Substitutions in a nanobody designed against a zinc ribbon protein

The target is a zinc ribbon domain-containing protein from Micromonospora, possibly a single domain of it: MLRTLLWCGPCDLPMHPNPSRGQRTYKCGQGCRRGALPAEAVEAVTWTAAERRATLAAIRPPYRKSVLEQLLARVVVNSEAPDDLRFIWRT

The starting nanobody, numbered sequentially along its chain, is: QVQLVESGGGLVQPGGRLRLSCAASGFTSSILVMQWYRQSPGTERELVAAIIFYNGRTDYGDSVKGRFTISRDNAKTTVYLEMNSLKPEDTATYYCSAISITGEYWGRGTQVTVSS

Computed backbone of the complex, before any changes:
């Protein structure tokens, strides 16, 4: 869901999907040794933040990624905690 | 005043085609998704097609894939439904829906009847 949006704050690099042993994660590119972030947890935090800015109840789940791309420029990961995120909203 | 106005419905023979239009006006916030739904008497309303405004991604109901195409006018907030290879089963009232940052909106519908 957050491919193209998720960014590692400390390294200033994109984060990428990293499937491992049936678990979806995001990980920093080459500049960070921090562990992979659970994708479902980061995605849930991001969607909750978007719902505080817009009425999204009628958005069907498959459309969520494209809607987030309209609302957000970046989601910046500050730490290994999946809720430690900074949101950069489009105007 | 937010308004969605459907047009282009009518009577057509099986195998025929129609083009529906939905003109959106009065929106003060960004439109996120526009959709076509349809409903026949005694049935539930079903998704026909959707288009996401940001990136133009489309989605279709299984019963219409390959026969119907949703598109939009780049210059206006108007969406179209091109319906080809129409079947009697496509007979329904077709509703336009828009989801904006502020909520979900519906048009009054247009009738499509496919019959010999």
């Amino acid at each position: 869901m957050l491919r193209t949006l998720l960014w590692c704050g400390p390294c200033d690099l994109p984060m990428h999907p990293n499937p491992s042993r049936g678990q979806r994660t995001y990980k920093c590119g080459q500049g960070c040794r921090r562990g992979a972030l659970p994708a479902e947890a980061v995605e849930a935090v991001t969607w909750t933040a978007a719902e505080r800015r817009a009425t999204l109840a009628a958005i069907r789940p498959p459309y969520r990624k494209s809607v987030l791309e309209q609302l957000l420029a970046r989601v910046v990961v500050n730490s290994e905690a999946p809720d430690d995120l900074r949101f950069i909203w489009r105007t | 005043q937010v308004q969605l106005v459907e047009s282009g419905g009518g009577l057509v023979q099986p195998g025929g085609r129609l083009r529906l239009s939905c003109a959106a006006s009065g929106f003060t916030s960004s439109i996120l998704v526009m959709q076509w739904y349809r409903q026949s008497p005694g049935t539930e309303r079903e998704l026909v097609a959707a288009i996401i405004f940001y990136n133009g991604r489309t989605d279709y109901g299984d019963s219409v894939k390959g026969r119907f195409t949703i598109s939009r006018d780049n210059a206006k907030t108007t969406v179209y439904l091109e319906m080809n290879s129409l079947k009697p089963e496509d007979t329904a009232t077709y509703y336009c829906s828009a989801i904006s940052i502020t909520g979900e909106y519906w048009g009054r519908g247009t009738q499509v009847t496919v019959s010999s």

Nothing here rests on binding measurements; every structure and outcome is a computed prediction.

Round 1. Q: What does L32→F + I51→R + Y54→H do to the starting binder? In CDR1, L32 lies against target I59, V67 and Q70; in CDR2, I51 has no lasting contact and Y54 meets target E69 and Q70. A: The combination is predicted to be beneficial and becomes the incumbent, the best design so far. F32 additionally reaches target A54, L56 and L71, while binder I101 loses its contact with L71. R51 and H54 add no contacts, so the likeliest reason is that the phenyl ring fills a largely nonpolar patch better than leucine.

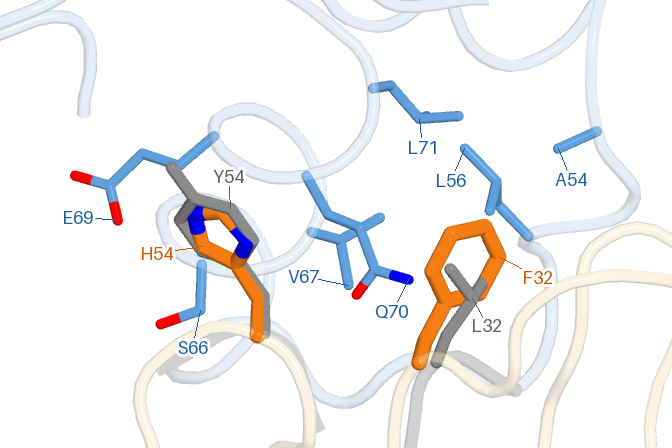
L32→F and Y54→H are shown near target L56, V67, E69, Q70 and L71, with old side chains gray, new ones orange and target residues blue. Each close-up shows one of several predicted models, with close polar atoms joined by dashes; the text counts only contacts that most of the models share.

Round 2. Q: Binder I52 rests on target Y63, and R57, also in CDR2, hydrogen-bonds to the backbone of target P62. What follows from I52→A + R57→P? A: Predicted affinity is higher, and both substitutions join the incumbent. A52 and P57 both touch target Y63, binder A50 and D59 gain backbone hydrogen bonds with it, and D59 forms a salt bridge with target R60. Binder I31, F32 and L47 lose their contacts with target Q70, A54 and R60, respectively. Less bulk may let CDR2 settle closer around the tyrosine.

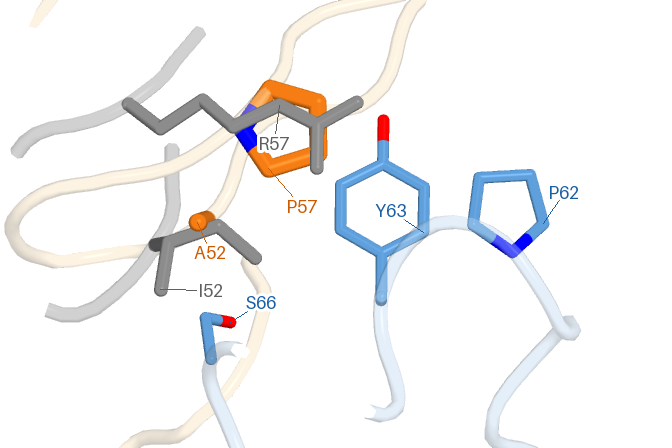
I52→A and R57→P appear with target P62, Y63 and S66.

Round 3. Q: How does A52→T + I99→V + I101→V fare? Binder A52 touches target Y63. In CDR3, I99 covers target A58 and I59, while I101 meets target A54 and L71 and shares a backbone hydrogen bond with target T55. A: It comes out far behind in the prediction, with no reliable binding pose. Threonine may crowd the tyrosine, or the shorter valines may leave nonpolar surface uncovered.

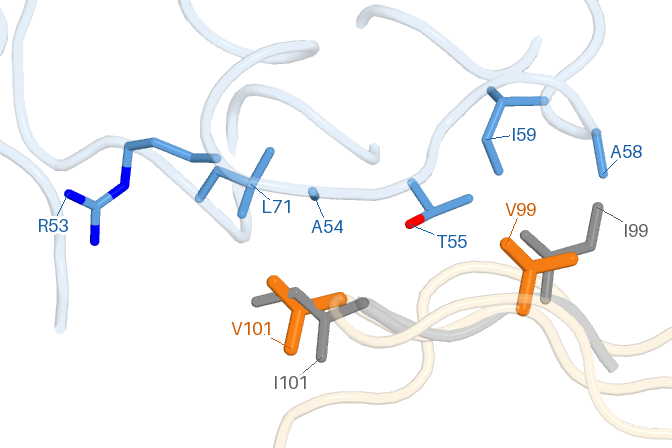
I101→V and I99→V are shown with target R53, A54, T55, A58, I59 and L71.

Round 4. Q: Binder N55 grazes target S66, D59 pairs with target R60 and both hydrogen-bonds to and lies against target Y63, and I99 covers target A58 and I59. What about N55→L + D59→S + I99→V? A: This is predicted to impair binding severely, and no dependable pose emerges. Serine cannot replace aspartate in a salt bridge, but I99→V recurs from round 3 and is also suspect.

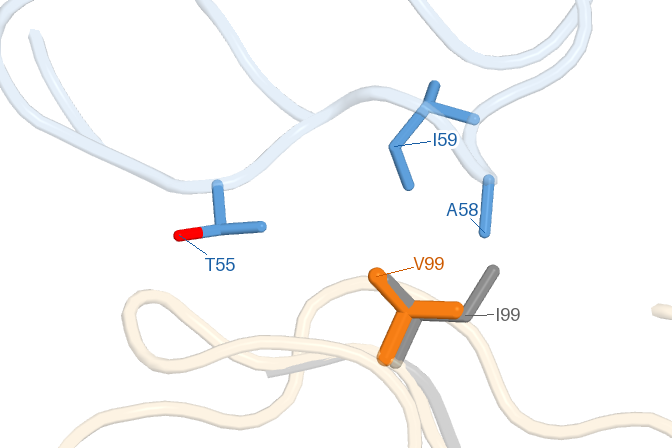
I99→V is seen beside target T55, A58 and I59.

Round 5. Q: What is the effect of V33→I + S100→R, where binder V33 contacts target Y63 and S100 only brushes target T55? A: Predicted affinity is lower, so the incumbent stays. I33 adds target I59 and binder H54 settles against target Q70, but binder A50 stops packing against Y63. R100 remains peripheral. The extra carbon at 33 may disturb the fit around the tyrosine.

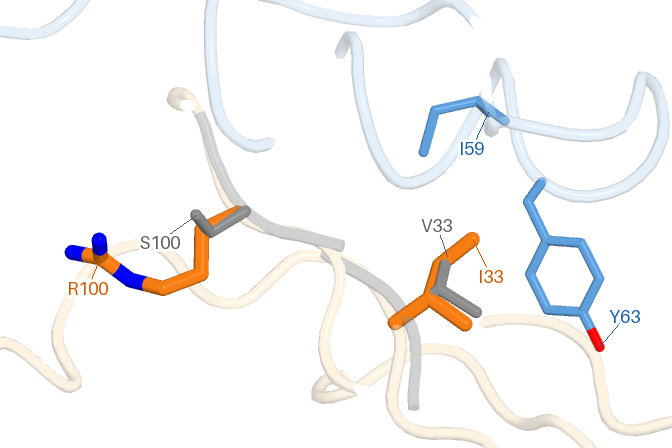
V33→I and S100→R are displayed with target I59 and Y63.

Round 6. Q: Binder F32 spans target L56, I59, V67, Q70 and L71, and A52 touches target Y63. What happens when F32→L + A52→I restores the starting residues? A: The pair is predicted to destabilize the complex greatly, leaving no credible pose. The binder's altered interface may now depend on the ring at 32, the small side chain at 52, or both.

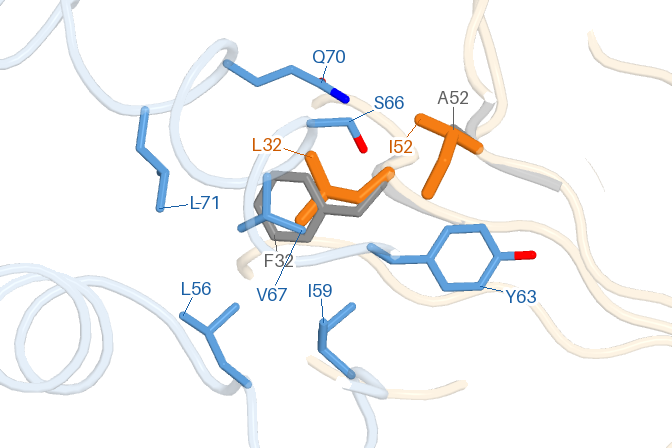
F32→L and A52→I, overlaid on the earlier design's pose, are shown with target L56, I59, Y63, V67, Q70 and L71.

Round 7. Q: Binder I31 makes only glancing contact with target Q70, as R51 does with target Y63. How does I31→F + R51→F compare? A: The variant comes out behind in the prediction. Neither ring engages the target appreciably. Binder H54 gains contacts with target S66 and Q70, and P57 with target P62, but D59 loses its hydrogen bonds and packing with Y63. An indirect shift of CDR2 may be responsible.

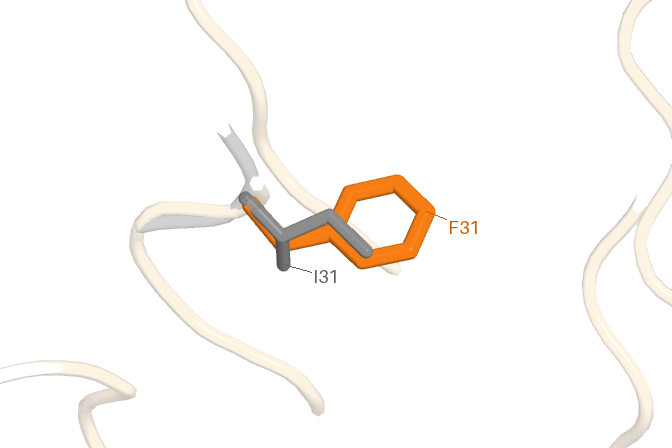
I31→F is shown, with no target residue near enough to draw.

Round 8. Q: What comes of V33→L + D59→K, given that both original binder residues contact target Y63 and D59 also pairs with target R60? A: The change is predicted to be strongly deleterious, and the binder finds no reliable pose. Lysine would put a positive charge beside the arginine, and leucine might also crowd the tyrosine.

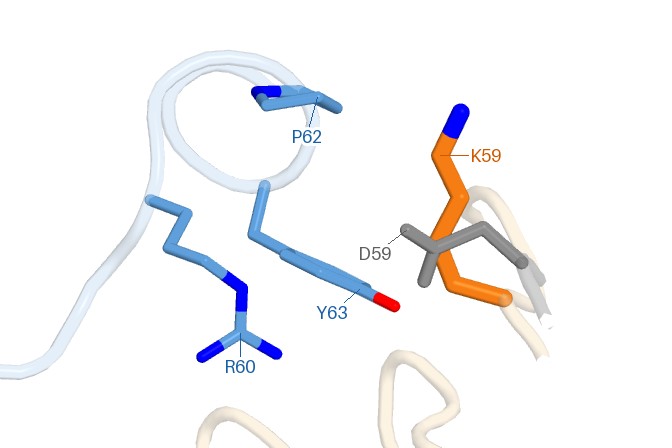
D59→K appears with target R60, P62 and Y63.

Round 9. Q: Binder A52 touches target Y63, T58 skims it, and I99 covers target A58 and I59. What does A52→M + T58→I + I99→W do? A: Predicted affinity is much lower, with no trustworthy pose. Methionine and tryptophan both add considerable bulk at existing contacts, so crowding is plausible, though no single substitution can be blamed.

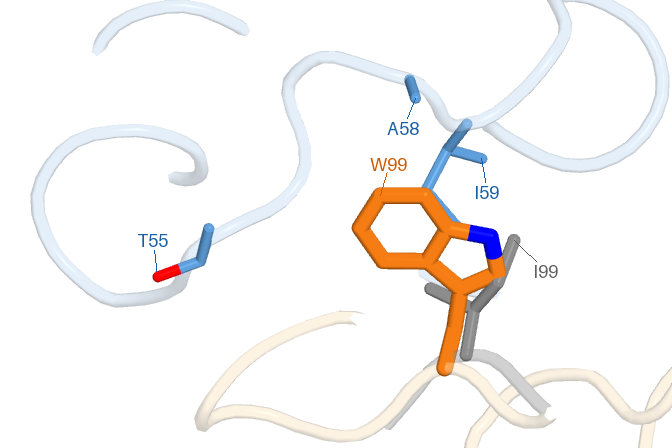
I99→W is pictured with target T55, A58 and I59.

Round 10. Q: How does S30→I + F32→Y turn out? Binder S30 hardly meets target Q70, while F32 spans target L56, I59, V67, Q70 and L71. A: It is predicted to impair binding greatly. I30 stays marginal, and Y32 keeps the ring's contacts except target I59. Burying a hydroxyl in a mostly nonpolar patch may be costly, since it gives up water without an evident new partner.

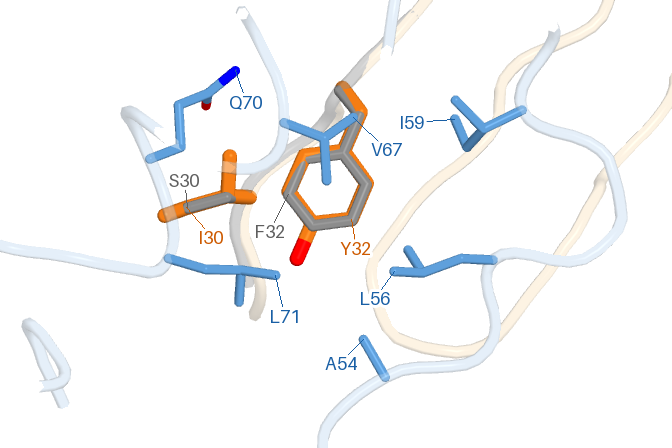
F32→Y and S30→I are shown with target A54, L56, I59, V67, Q70 and L71.

Round 11. Q: And F32→Y + I101→T + E104→V? Binder F32 occupies that same patch, I101 meets target A54 and L71 and the backbone of target T55, and E104 lies against target A58. A: This set falls far behind in the prediction. Y32 keeps all the ring's contacts and adds target A54, so its hydroxyl is a likelier problem than lost coverage. T101 retains the backbone bond but loses target L71, V104 scarcely reaches A58, and binder A50 no longer packs against target Y63. Any of these could contribute.

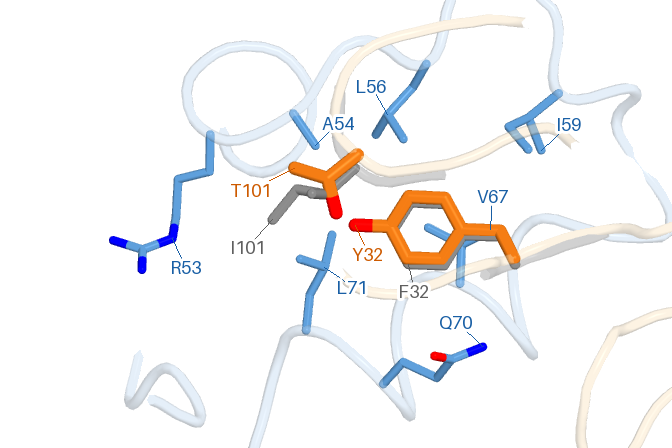
F32→Y and I101→T appear among target R53, A54, L56, I59, V67, Q70 and L71.

Round 12. Q: Binder S30 grazes target Q70, and I101 contacts target A54, L71 and the T55 backbone. What results from S30→I + I101→F? A: The pair is predicted to improve binding and is carried forward as the incumbent. F101 keeps those contacts and adds target R53, while binder I30 and H54 now rest on target Q70. Broader packing probably helps, although the credit cannot be divided. That I30 is accepted here points to tyrosine as the liability in round 10.

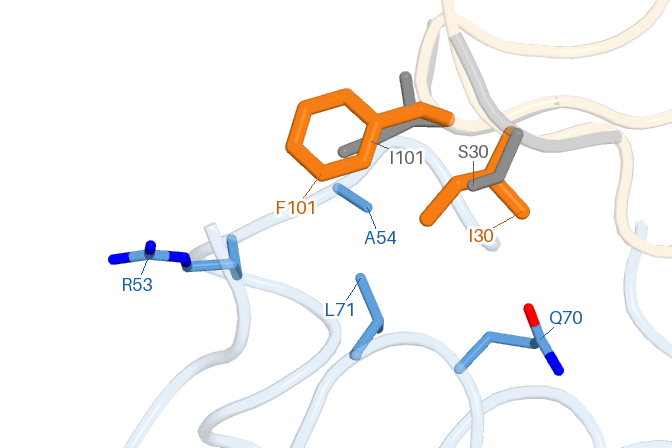
I101→F and S30→I are shown with target R53, A54, Q70 and L71.

Round 13. Q: What about N55→E + S100→A, at binder positions that merely brush target S66 and T55, respectively? A: The change is predicted to be neutral and is not kept. Both new side chains remain at the fringe, where their chemistry seems to matter little.

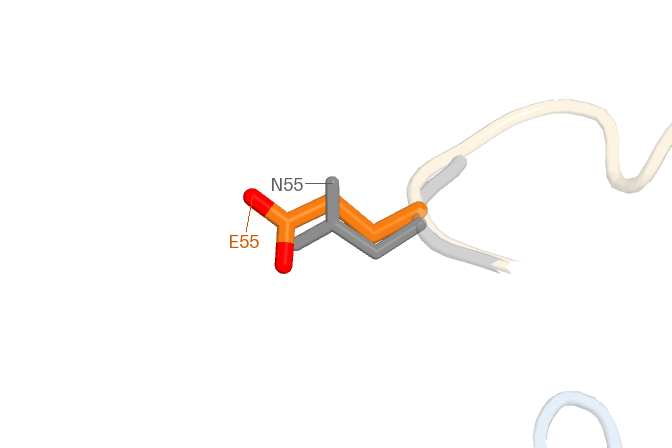
N55→E is displayed, with no target residue close enough to include.

Round 14. Q: Binder M34 in CDR1 has no persistent target contact, and N55 grazes target S66. What does M34→R + N55→E do? A: Predicted affinity is about the same, and the incumbent stands. R34 stays away from the target and E55 stays peripheral. Binder H54 gains a hydrogen bond to target Q70, with no evident net benefit.

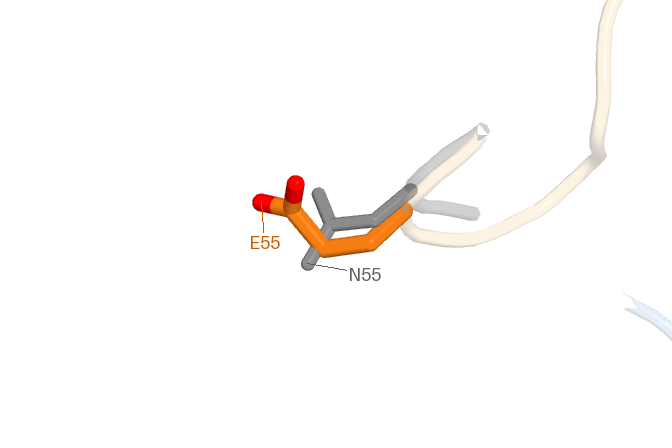
N55→E is pictured without target residues, none being nearby.

Round 15. Q: Binder F32 now contacts target L56, V67, Q70 and L71, and V33 touches target Y63. How does F32→L + V33→P fare? A: It is predicted to destabilize the complex severely, and no convincing pose remains. Losing the ring may underfill its patch, as in round 6, while proline removes a backbone NH and could distort CDR1.

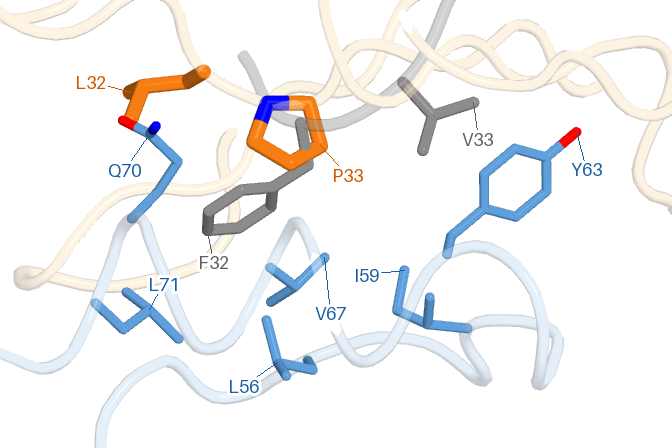
F32→L and V33→P are shown with target L56, I59, Y63, V67, Q70 and L71.

Round 16. Q: What follows from I30→V + R51→N + H54→F, where binder I30 and H54 rest on target Q70 and R51 skims target Y63? A: The trio is predicted to be deleterious. V30 still meets Q70, and N51 stays marginal. F54 keeps Q70 and adds target E69 and a backbone hydrogen bond with target S66. Binder P57 gains target P62, but D59 loses its backbone hydrogen bond with Y63. Round 7 also replaced R51 and showed a similar shift, hinting that this arginine helps position CDR2.

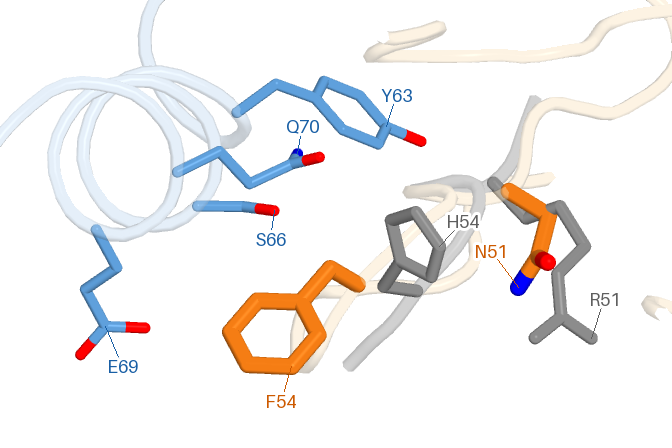
H54→F and R51→N appear with target Y63, S66, E69 and Q70.

Round 17. Q: Binder D59 engages target R60 and Y63, while G103 in CDR3 just brushes target T55. What is the effect of D59→H + G103→P? A: Predicted affinity is far lower, and no dependable pose is found. Histidine lacks the negative charge that suits the arginine, and proline may forbid a loop shape that glycine allows.

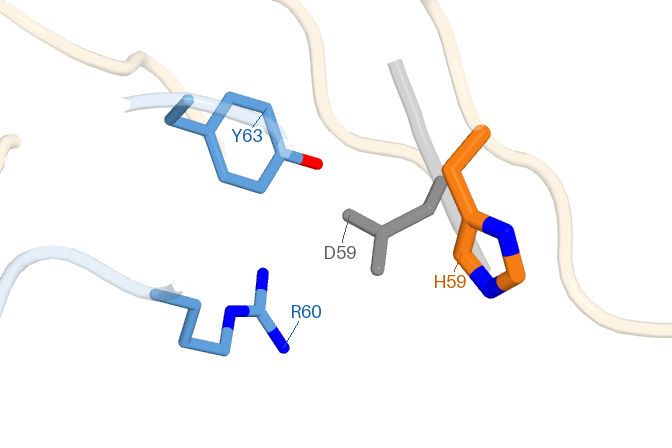
D59→H is seen beside target R60 and Y63.

Round 18. Q: How does I30→E + F101→E compare? Binder I30 rests on target Q70, and F101 contacts target R53, A54, L71 and the T55 backbone. A: It comes out behind in the prediction. E30 and the backbone of binder I31 form hydrogen bonds with Q70. E101 keeps A54 and the backbone bond but loses R53 and L71, with no salt bridge to the arginine. The polar gains apparently do not repay the lost packing.

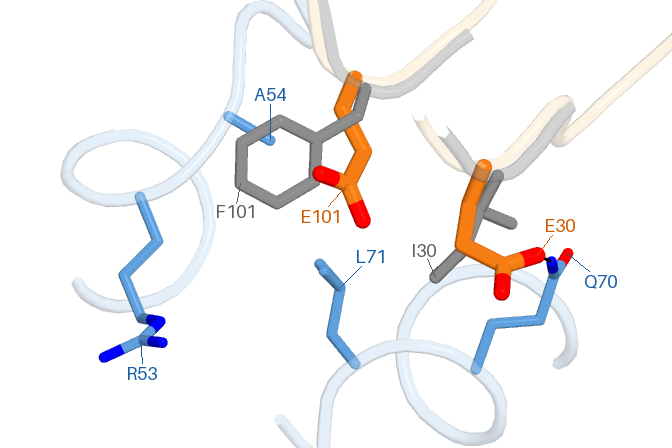
F101→E and I30→E are shown with target R53, A54, Q70 and L71.

The best design overall is the incumbent from round 12, carrying S30→I + L32→F + I51→R + I52→A + Y54→H + R57→P + I101→F. Its predicted affinity is much higher than the starting nanobody's, and its interface is modelled with moderate confidence.

Its sequence is: QVQLVESGGGLVQPGGRLRLSCAASGFTSIIFVMQWYRQSPGTERELVAARAFHNGPTDYGDSVKGRFTISRDNAKTTVYLEMNSLKPEDTATYYCSAISFTGEYWGRGTQVTVSS

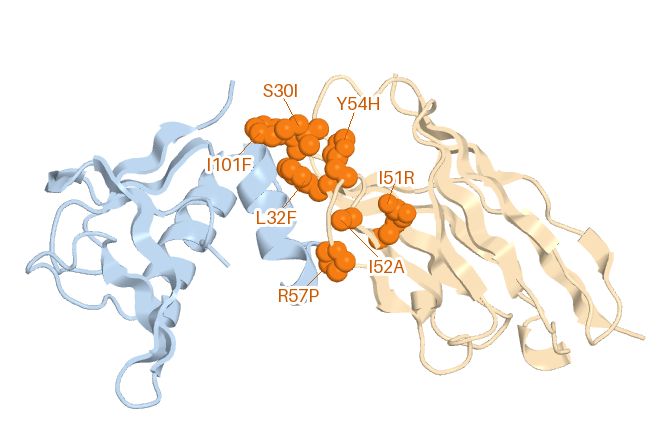
The whole final complex is shown with the target pale blue, the binder pale orange and side chains that differ from the start as orange spheres.

What does this target want from a binder? Because substitutions came in groups, preferences at single positions are inferences. The predictions favor phenylalanine at binder 32, against target L56, V67, Q70 and L71, and at binder 101, against target R53, A54 and L71, with a backbone hydrogen bond to T55. Binder I99 and E104 cover target A58, with I99 also reaching I59, while binder I30 and H54 rest on target Q70.

Around target Y63, the predictions favor compact binder residues: V33, A50, A52 and P57. They also favor aspartate at binder 59, which hydrogen-bonds to that tyrosine and pairs with target R60. Binder R51 may help indirectly, whereas positions 34 and 55 appear tolerant of the changes tried.

The predictions disfavor leucine or tyrosine at binder 32, added bulk at 33 or 52, polar side chains at 101, and replacing D59 or I99. Above all, they favor covering the target's nonpolar patch with phenyl rings while preserving the close fit around its Y63.